The target was a probable nicotinate-nucleotide adenylyltransferase from Alphaproteobacteria.

Target sequence: MRVGLLGGSFNPPHEGHLHVADTARNALGLHKVVWLVSPQNPLKGTVETAPQADRISAVRRLARPPVNAVTGIEADLGSPYTVDTLAWLRRRWPSVRFFWLMGSDNLMGLTRWRRWRDLPRLVEVAVAPRPGSSVRGRLAPGGRLLARSGRARFLEAPFNMASSTKLRERAKARL

Starting binder sequence: MELKYFTDEQLDEMEKLAKAYASGKISEEEFIKLLKKLAKKFGKKGGSAKSNLNYFFLVRDLFLN

Folding the sequences together gives this model.
């Protein structure tokens, strides 16, 4: 069974999140995409981030079953770190092929994760191209590690960048 | 690493129940009834009712066809 993992605050969830999920699902033949809704940050309260329950409900309206699963399970782990969640998932279901799904815009921040180098050791990775970040993300230290690991796939956009208008918009977004 | 509130053995019992529901072997009504029995059997570990259900729903959704 091939399962995508899409983590985020989803505050709110939007079409960009669906794009990452759908691009990866189609490219990798995923049976499921699990939306990992981040726990409530107790230091931030609800001013900056809506209650987790509301964010879960919003994701469920956007990402429909049965192919999409929405969970707050990370709140039930003894660690706030994504790599510990991934290690737990792999130990719990070792026969499942997990793919960590992320947009290219998230690659620049990958090096700020605790033990970020363990990510491609724990799971396979799929990077969906996002406007203005495909090249920059690949050149970042996180993108370079993923490329060298042999366990990451840099997907093509559904549009495959065929539209020159979209390429110009992506170039402007980088400025 | 374990979930805050459950041992791996307790998760195995929950997983068996969730898979039975996902495969259609038990109704949603039976699933909820049996889930409440398991939660009572395991006792409280300081979790919320929602925390106790997160694992069940994750397994259900992973194996729902």
């Amino acid at each position: 069974m091939r399962v995508g993992l899409l983590g985020g605050s989803f505050n709110p969830p939007h079409e960009g999140h669906l794009h990452v999920a759908d691009t990866a699902r189609n490219a990798l033949g995923l049976h499921k995409v699990v939306w990992l809704v981040s726990p409530q940050n107790p230091l931030k309260g609800t001013v900056e981030t809506a209650p987790q329950a509301d964010r879960i409900s919003a994701v469920r309206r956007l990402a429909r079953p049965p192919v999409n699963a929405v969970t707050g399970i990370e709140a039930d782990l003894g660690s706030p770190y994504t790599v510990d969640t991934l290690a737990w998932l792999r130990r719990r279901w070792p026969s499942v092929r997990f793919f960590w799904l992320m947009g290219s815009d998230n690659l620049m921040g990958l090096t700020r994760w605790r033990r970020w180098r363990d990510l491609p050791r724990l799971v396979e990775v799929a990077v969906a191209p996002r406007p203005g970040s495909s090249v920059r993300g690949r050149l970042a230290p996180g993108g370079r590690l993923l490329a060298r690991s042999g366990r990451a796939r840099f997907l093509e956009a559904p549009f495959n960048m065929a539209s020159s208008t979209k390429l110009r918009e992506r170039a402007k977004a980088r400025l | 690493m374990e979930l805050k509130y459950f041992t791996d053995e307790q998760l195995d019992e929950m997983e068996k129940l969730a898979k039975a529901y996902a495969s259609g072997k038990i109704s949603e009504e039976e699933f909820i009834k049996l889930l409440k029995k398991l939660a009572k059997k395991f006792g409280k570990k300081g979790g919320s009712a929602k925390s106790n259900l997160n694992y069940f729903f994750l397994v259900r959704d992973l194996f729902l066809n």

Every structure and outcome here was computed, and none was measured in an experiment.

## Trial 1: positions 6 and 15

F6Y and E15D versus the starting design: predicted binding was much stronger. In the binder's opening loop, F6 had made no steady contact, whereas Y6 grazed target D76. In helix 1, the shorter D15 kept the salt bridge to target R92 but lost a hydrogen bond to W93. Binder N65 also settled against target P66. These small shifts did not readily explain so large a gain. Both substitutions were kept, and this variant became the parent.

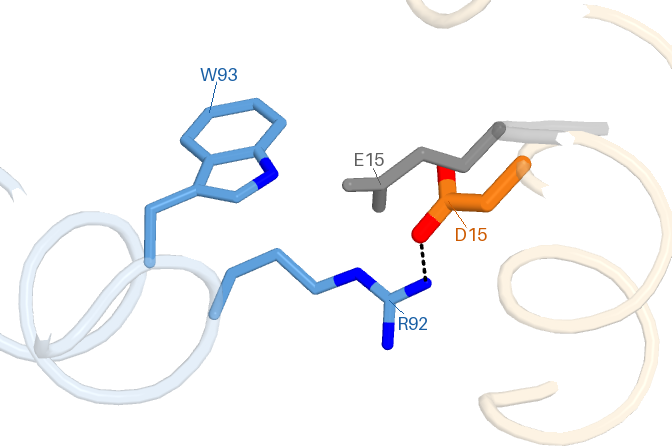
E15D near target R92 and W93, with the old side chain in gray, the new one in orange and target residues in blue. The close-ups each come from a single predicted structure, whose polar contacts are dashed; a bond that most other predictions lack is treated as absent in the text.

## Trial 2: positions 3, 22, 23 and 51

L3N, A22Q, S23A and S51A were predicted to leave the binder far less able to bind. L3 had nestled against target D76, L77 and W88, which the polar N3 only skimmed. A51 leaned on D76, Q22 brushed target M1, and position 23 stayed off the interface. Binder K4 lost its backbone hydrogen bond with D76, though new contacts formed elsewhere. No single substitution could be blamed, and the parent stayed.

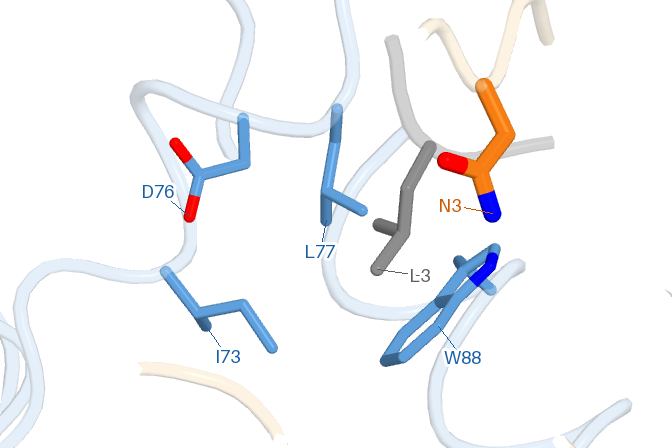
L3N beside target I73, D76, L77 and W88.

## Trial 3: positions 11 and 54

With L11M and N54R, predicted affinity sank below the parent's. M11 still lay against target R92 but lacked the backbone hydrogen bond of L11. In helix 3, R54 replaced a hydrogen bond to target D76 with a salt bridge and also touched G72 and I73. Meanwhile, binder E2 took over from D8 in pairing with target R91. A new charge pair thus did not guarantee a better design, and neither substitution was kept.

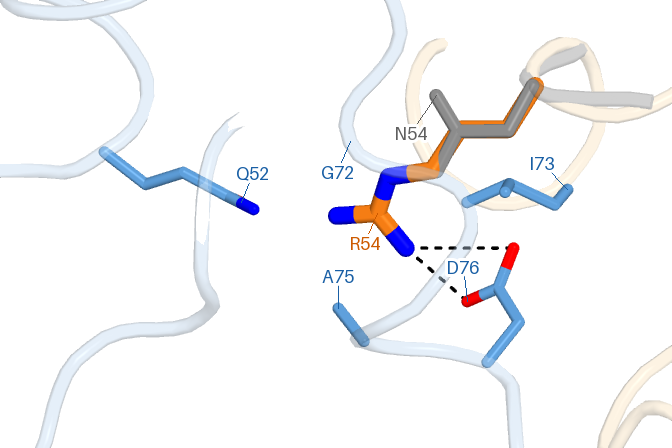
N54R among target G72, I73, A75 and D76.

## Trial 4: positions 3, 4, 6 and 11

Once the binder carried L3I, K4A, Y6D and L11I, its complex was expected to form far less readily. I3 still met target L77 and W88 but left D76, and A4 lost the backbone hydrogen bond with D76. D6 only grazed target R91, while I11 touched R92 without hydrogen bonding. The salt bridges from binder D8 to R91 and D12 to R92 also vanished. The loop and helix 1 seemed to have loosened together, and the parent was retained.

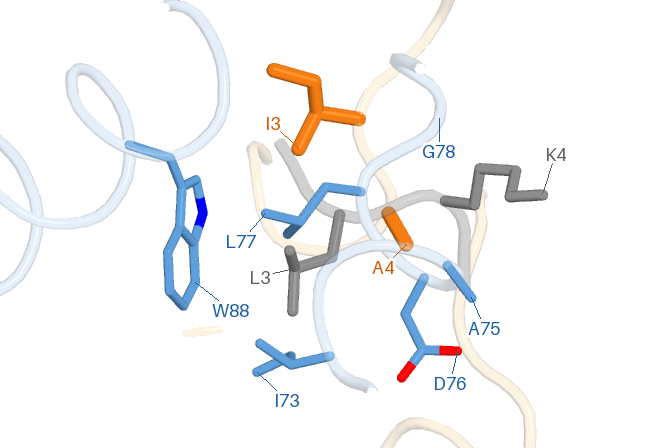
L3I and K4A near target D76, L77 and W88.

## Trial 5: positions 11, 54, 55 and 61

L11H, N54E, Y55I and D61P versus the parent: predicted binding was much weaker. The variant could not be placed reliably, leaving only the old contacts as clues. Y55 had rested on target W88 and W93 and hydrogen bonded to R92, a combination isoleucine cannot offer. E54 may have been repelled by target D76, and proline at 61 may have distorted helix 3. The variant was dropped.

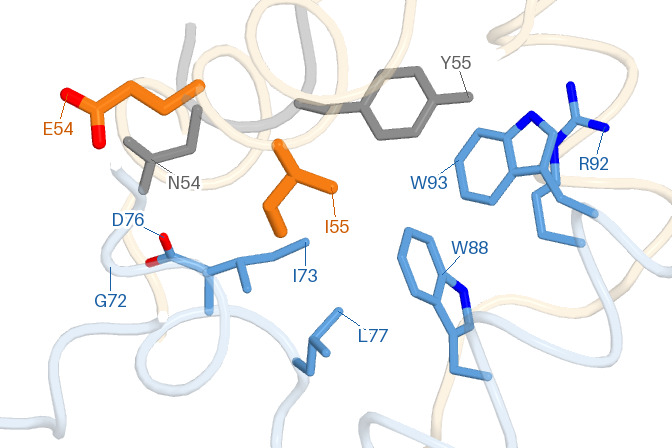
Y55I and N54E with target D76, W88, R92 and W93.

## Trial 6: positions 6, 28, 51 and 61

Y6F, E28A, S51A and D61E were predicted to make the binder less able to bind. F6 gave up the light touch on target D76, A51 kept one, and position 28 remained out of contact. E61 preserved the contacts with target K32 and A69 and added a hydrogen bond to the backbone of V70. However, binder L58 left target V34, and N65 left P66. The contacts revealed no clear cause, and the parent stood.

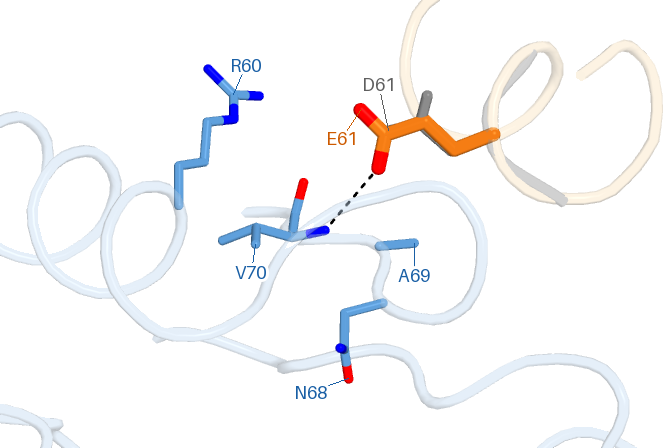
D61E near target R60, A69 and V70.

## Trial 7: positions 2, 11, 62 and 63

The computed affinity of the E2M, L11Q, L62R and F63Y variant fell far below the parent's. No trustworthy pose emerged. At the end of helix 3, L62 had lain against target M1, V3, K32, V34 and W93, with F63 on M1, W93 and V96. An arginine was probably ill suited to this mostly oily patch with a neighbouring lysine, although the other substitutions may have contributed. None was carried forward.

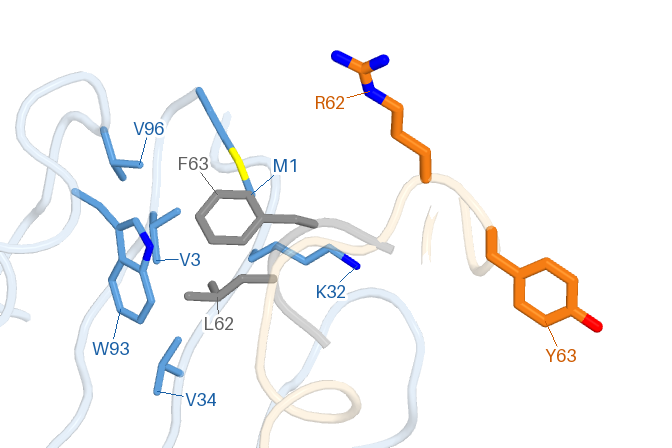
F63Y and L62R, laid onto the parent's pose, by target M1, V3, K32, V34 and W93.

## Trial 8: positions 58, 62, 63 and 65

With L58V, L62M, F63M and N65K, the complex was predicted to form much less readily. Its arrangement was too uncertain to read. L58 had reached target V34, T71, I73 and W93, and valine is shorter. The two methionines kept positions 62 and 63 nonpolar, so shape may have mattered as well as oiliness. K65 also put a positive charge where asparagine had hydrogen bonded to target K32. The parent was unchanged.

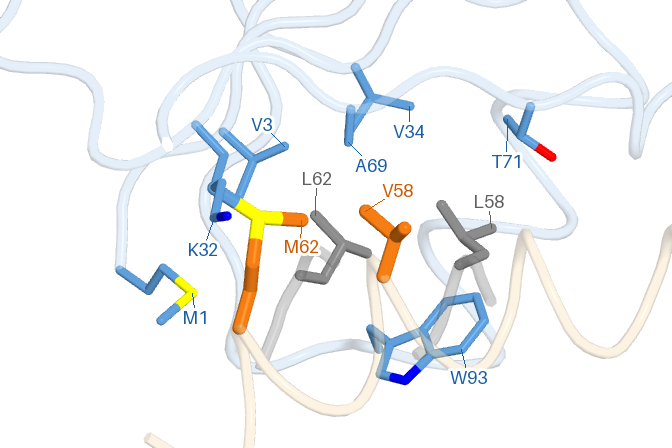
L62M and L58V near target V3, V34, T71 and W93.

## Trial 9: positions 1, 4, 51 and 61

M1Q, K4G, S51V and D61H versus the parent: modelled binding was far weaker. No dependable placement was found. Binder M1 had lain along target L77, S79 and D84, while K4 and D61 had made backbone hydrogen bonds to D76 and K32. A polar first residue and a flexible glycine may have unsettled the opening loop. The variant was discarded.

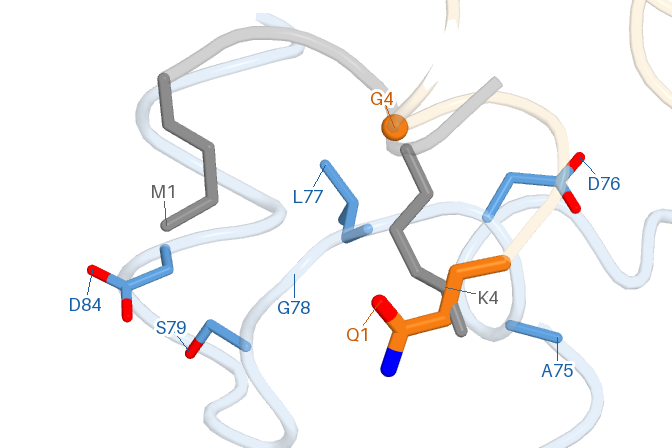
M1Q and K4G, laid onto the parent's pose, beside target D76, L77, S79 and D84.

## Trial 10: positions 2, 3, 11 and 46

E2K, L3N, L11M and G46N were predicted to leave the binder better able to bind. K2 brushed target D76, L77 and G78, where a positive charge may have suited the nearby aspartate. N3 made only light contacts, and N46 none. M11 lost the backbone hydrogen bond but spanned target W88 and R92. Binder M1 also reached W88, Y5 met D76, and D15 bonded to W93, though L58 and L62 left V34.

L3N and L11M had each appeared in a losing variant, so neither was enough to rule out a gain. All four substitutions entered the new parent.

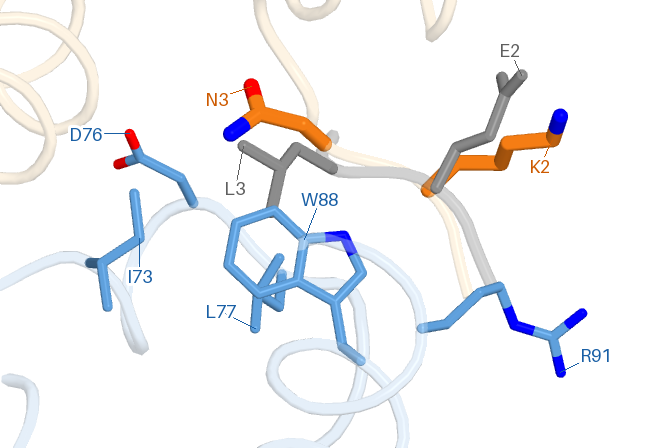
L3N and E2K near target D76, L77, W88 and R91.

## Trial 11: positions 28, 45, 50 and 57

With E28A, K45E, K50G and F57E, expected affinity rose above the parent's. Positions 28, 45 and 50 made no steady target contact before or after. In helix 3, F57 had merely grazed target R60, whereas E57 formed a salt bridge with it. Binder N52 also gained a hydrogen bond to target D76. The charge pair was a plausible source of the gain, though it was not tested alone. This variant became the parent.

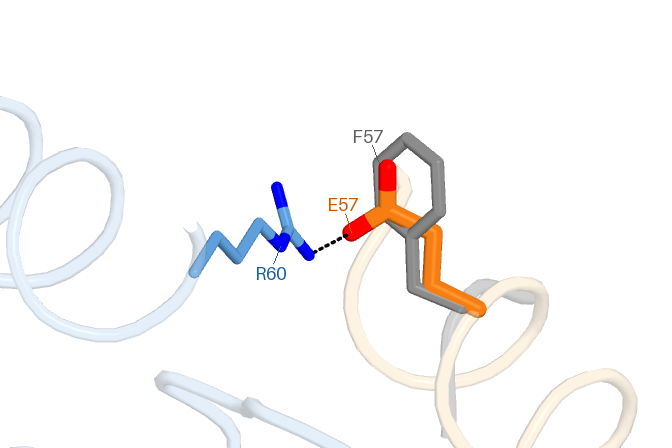
F57E beside target R60.

## Trial 12: positions 32 and 51

After I32V and S51A, the complex was predicted to form about as readily as before. Neither binder position, 32 in helix 2 or 51 in a loop, touched the target steadily in either form. This suggested that S51A had not driven the losses in trials 2 and 6, although the parent had since changed. Neither substitution was adopted.

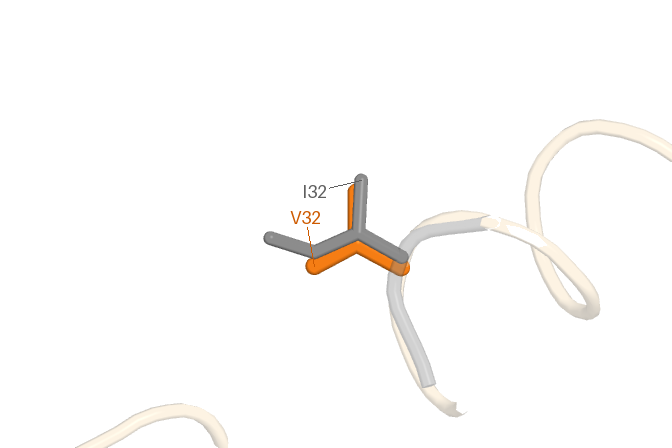
I32V, with no target residue close enough to be drawn.

## Trial 13: positions 1, 4, 55 and 65

M1K, K4Q, Y55S and N65Q versus the parent: predicted binding was much weaker. K1 lost all of methionine's contacts with target L77, S79, D84 and W88. Q4 only brushed D76, without the hydrogen bonds of K4 to A75 and D76. The small S55 skimmed I73 and no longer reached W88, R92 or W93, while Q65 remained marginal. Losing several anchors at once probably explained the drop, and the parent was kept.

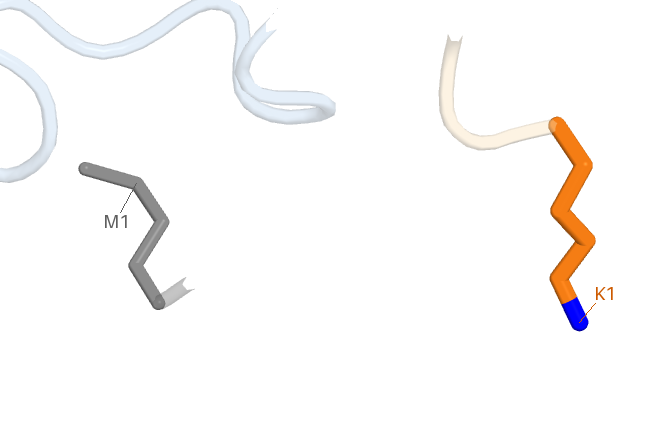
M1K, with the old binder laid onto the new pose and no target residue close enough to be drawn.

## Trial 14: positions 3, 12, 58 and 59

N3Q, D12F, L58E and V59M were expected to leave the binder far less able to bind. No convincing pose was obtained. F12 could not supply the salt bridge from D12 to target R92. E58 put a charge where leucine had sat against target T71, I73 and W93, and burying it would probably be costly. N3 and V59 had made only glancing contacts. The variant was set aside.

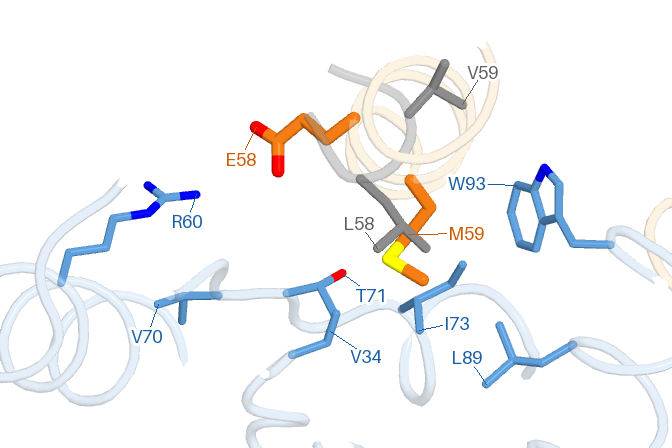
L58E and V59M near target T71, I73 and W93.

## Trial 15: positions 1, 4, 12 and 55

For M1H, K4Y, D12Y and Y55F, predicted affinity dropped far below the parent's. The binder's position was unresolved. F55 kept an aromatic ring but lacked tyrosine's hydroxyl, the likely link to target R92, and Y12 removed a charged partner of the same arginine. H1 and Y4 also altered the loop that had held target D76 and L77. Any of these could have contributed, and the parent remained.

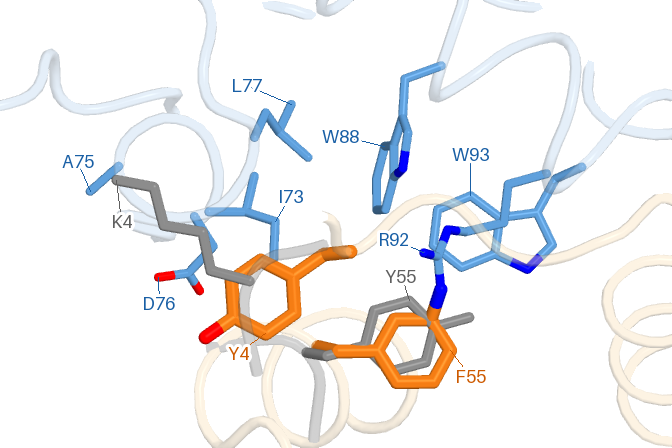
Y55F and K4Y with target D76, W88, R92 and W93.

## Trial 16: positions 4, 15, 61 and 63

With K4I, D15T, D61Y and F63I, the modelled complex was expected to form far less readily. Again no reliable pose emerged. T15 lacked the charge that had paired with target R92, and I63 lacked the ring that had lain on target M1 and W93. I4 and Y61 replaced residues hydrogen bonded to target D76 and K32, respectively. The effects could not be separated, and nothing was kept.

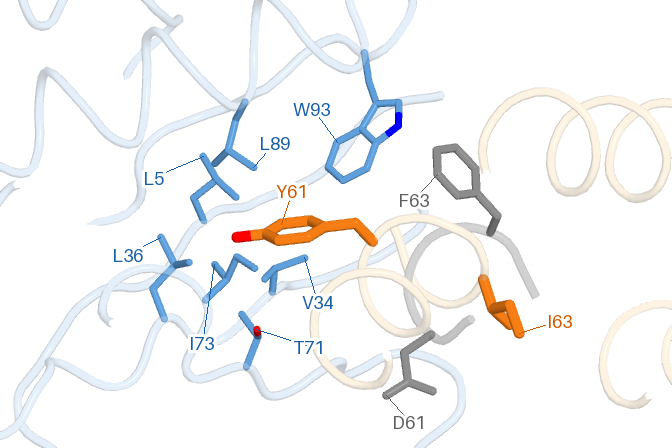
F63I and D61Y, laid onto the parent's pose, near target V34, T71, I73 and W93.

## What the target wants from a binder

The best design came from trial 11 and was predicted to bind far better than the start, with a confidently modelled interface. It carried E2K, L3N, F6Y, L11M, E15D, E28A, K45E, G46N, K50G and F57E.

Final binder sequence: MKNKYYTDEQMDEMDKLAKAYASGKISAEEFIKLLKKLAKKFGKENGSAGSNLNYFELVRDLFLN

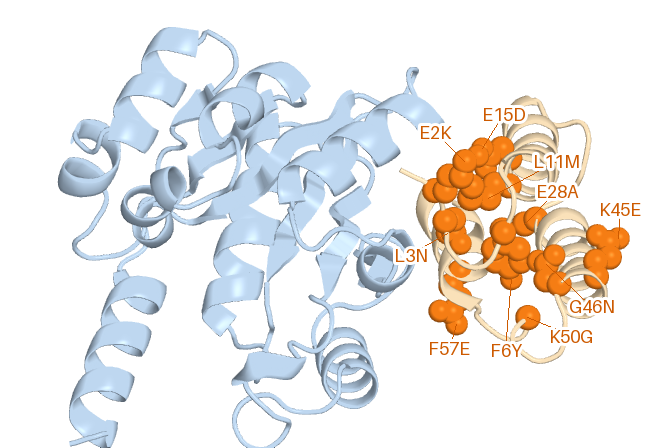
The final complex, with the target in pale blue, the binder in pale orange and side chains that differ from the start as orange spheres.

The predictions favored a nonpolar face on binder helix 3, with L58, L62 and F63 covering target M1, V3, T71, I73 and W93. Beside them, Y55 offered a ring to target W88 and W93 and a hydrogen bond to R92. Methionines at binder positions 1 and 11 added packing on W88.

Around this core, the favored design placed acids at 12 and 15 for target R92, and at 57 for R60. Binder K4, N52 and N54 hydrogen bonded to target D76, while D61 and L64 made backbone hydrogen bonds to K32.

The predictions disfavored variants that put charges into the nonpolar face, shrank its side chains, removed the acids facing R92, or replaced binder M1 or K4. Because substitutions always came in groups, these preferences are inferences about individual positions.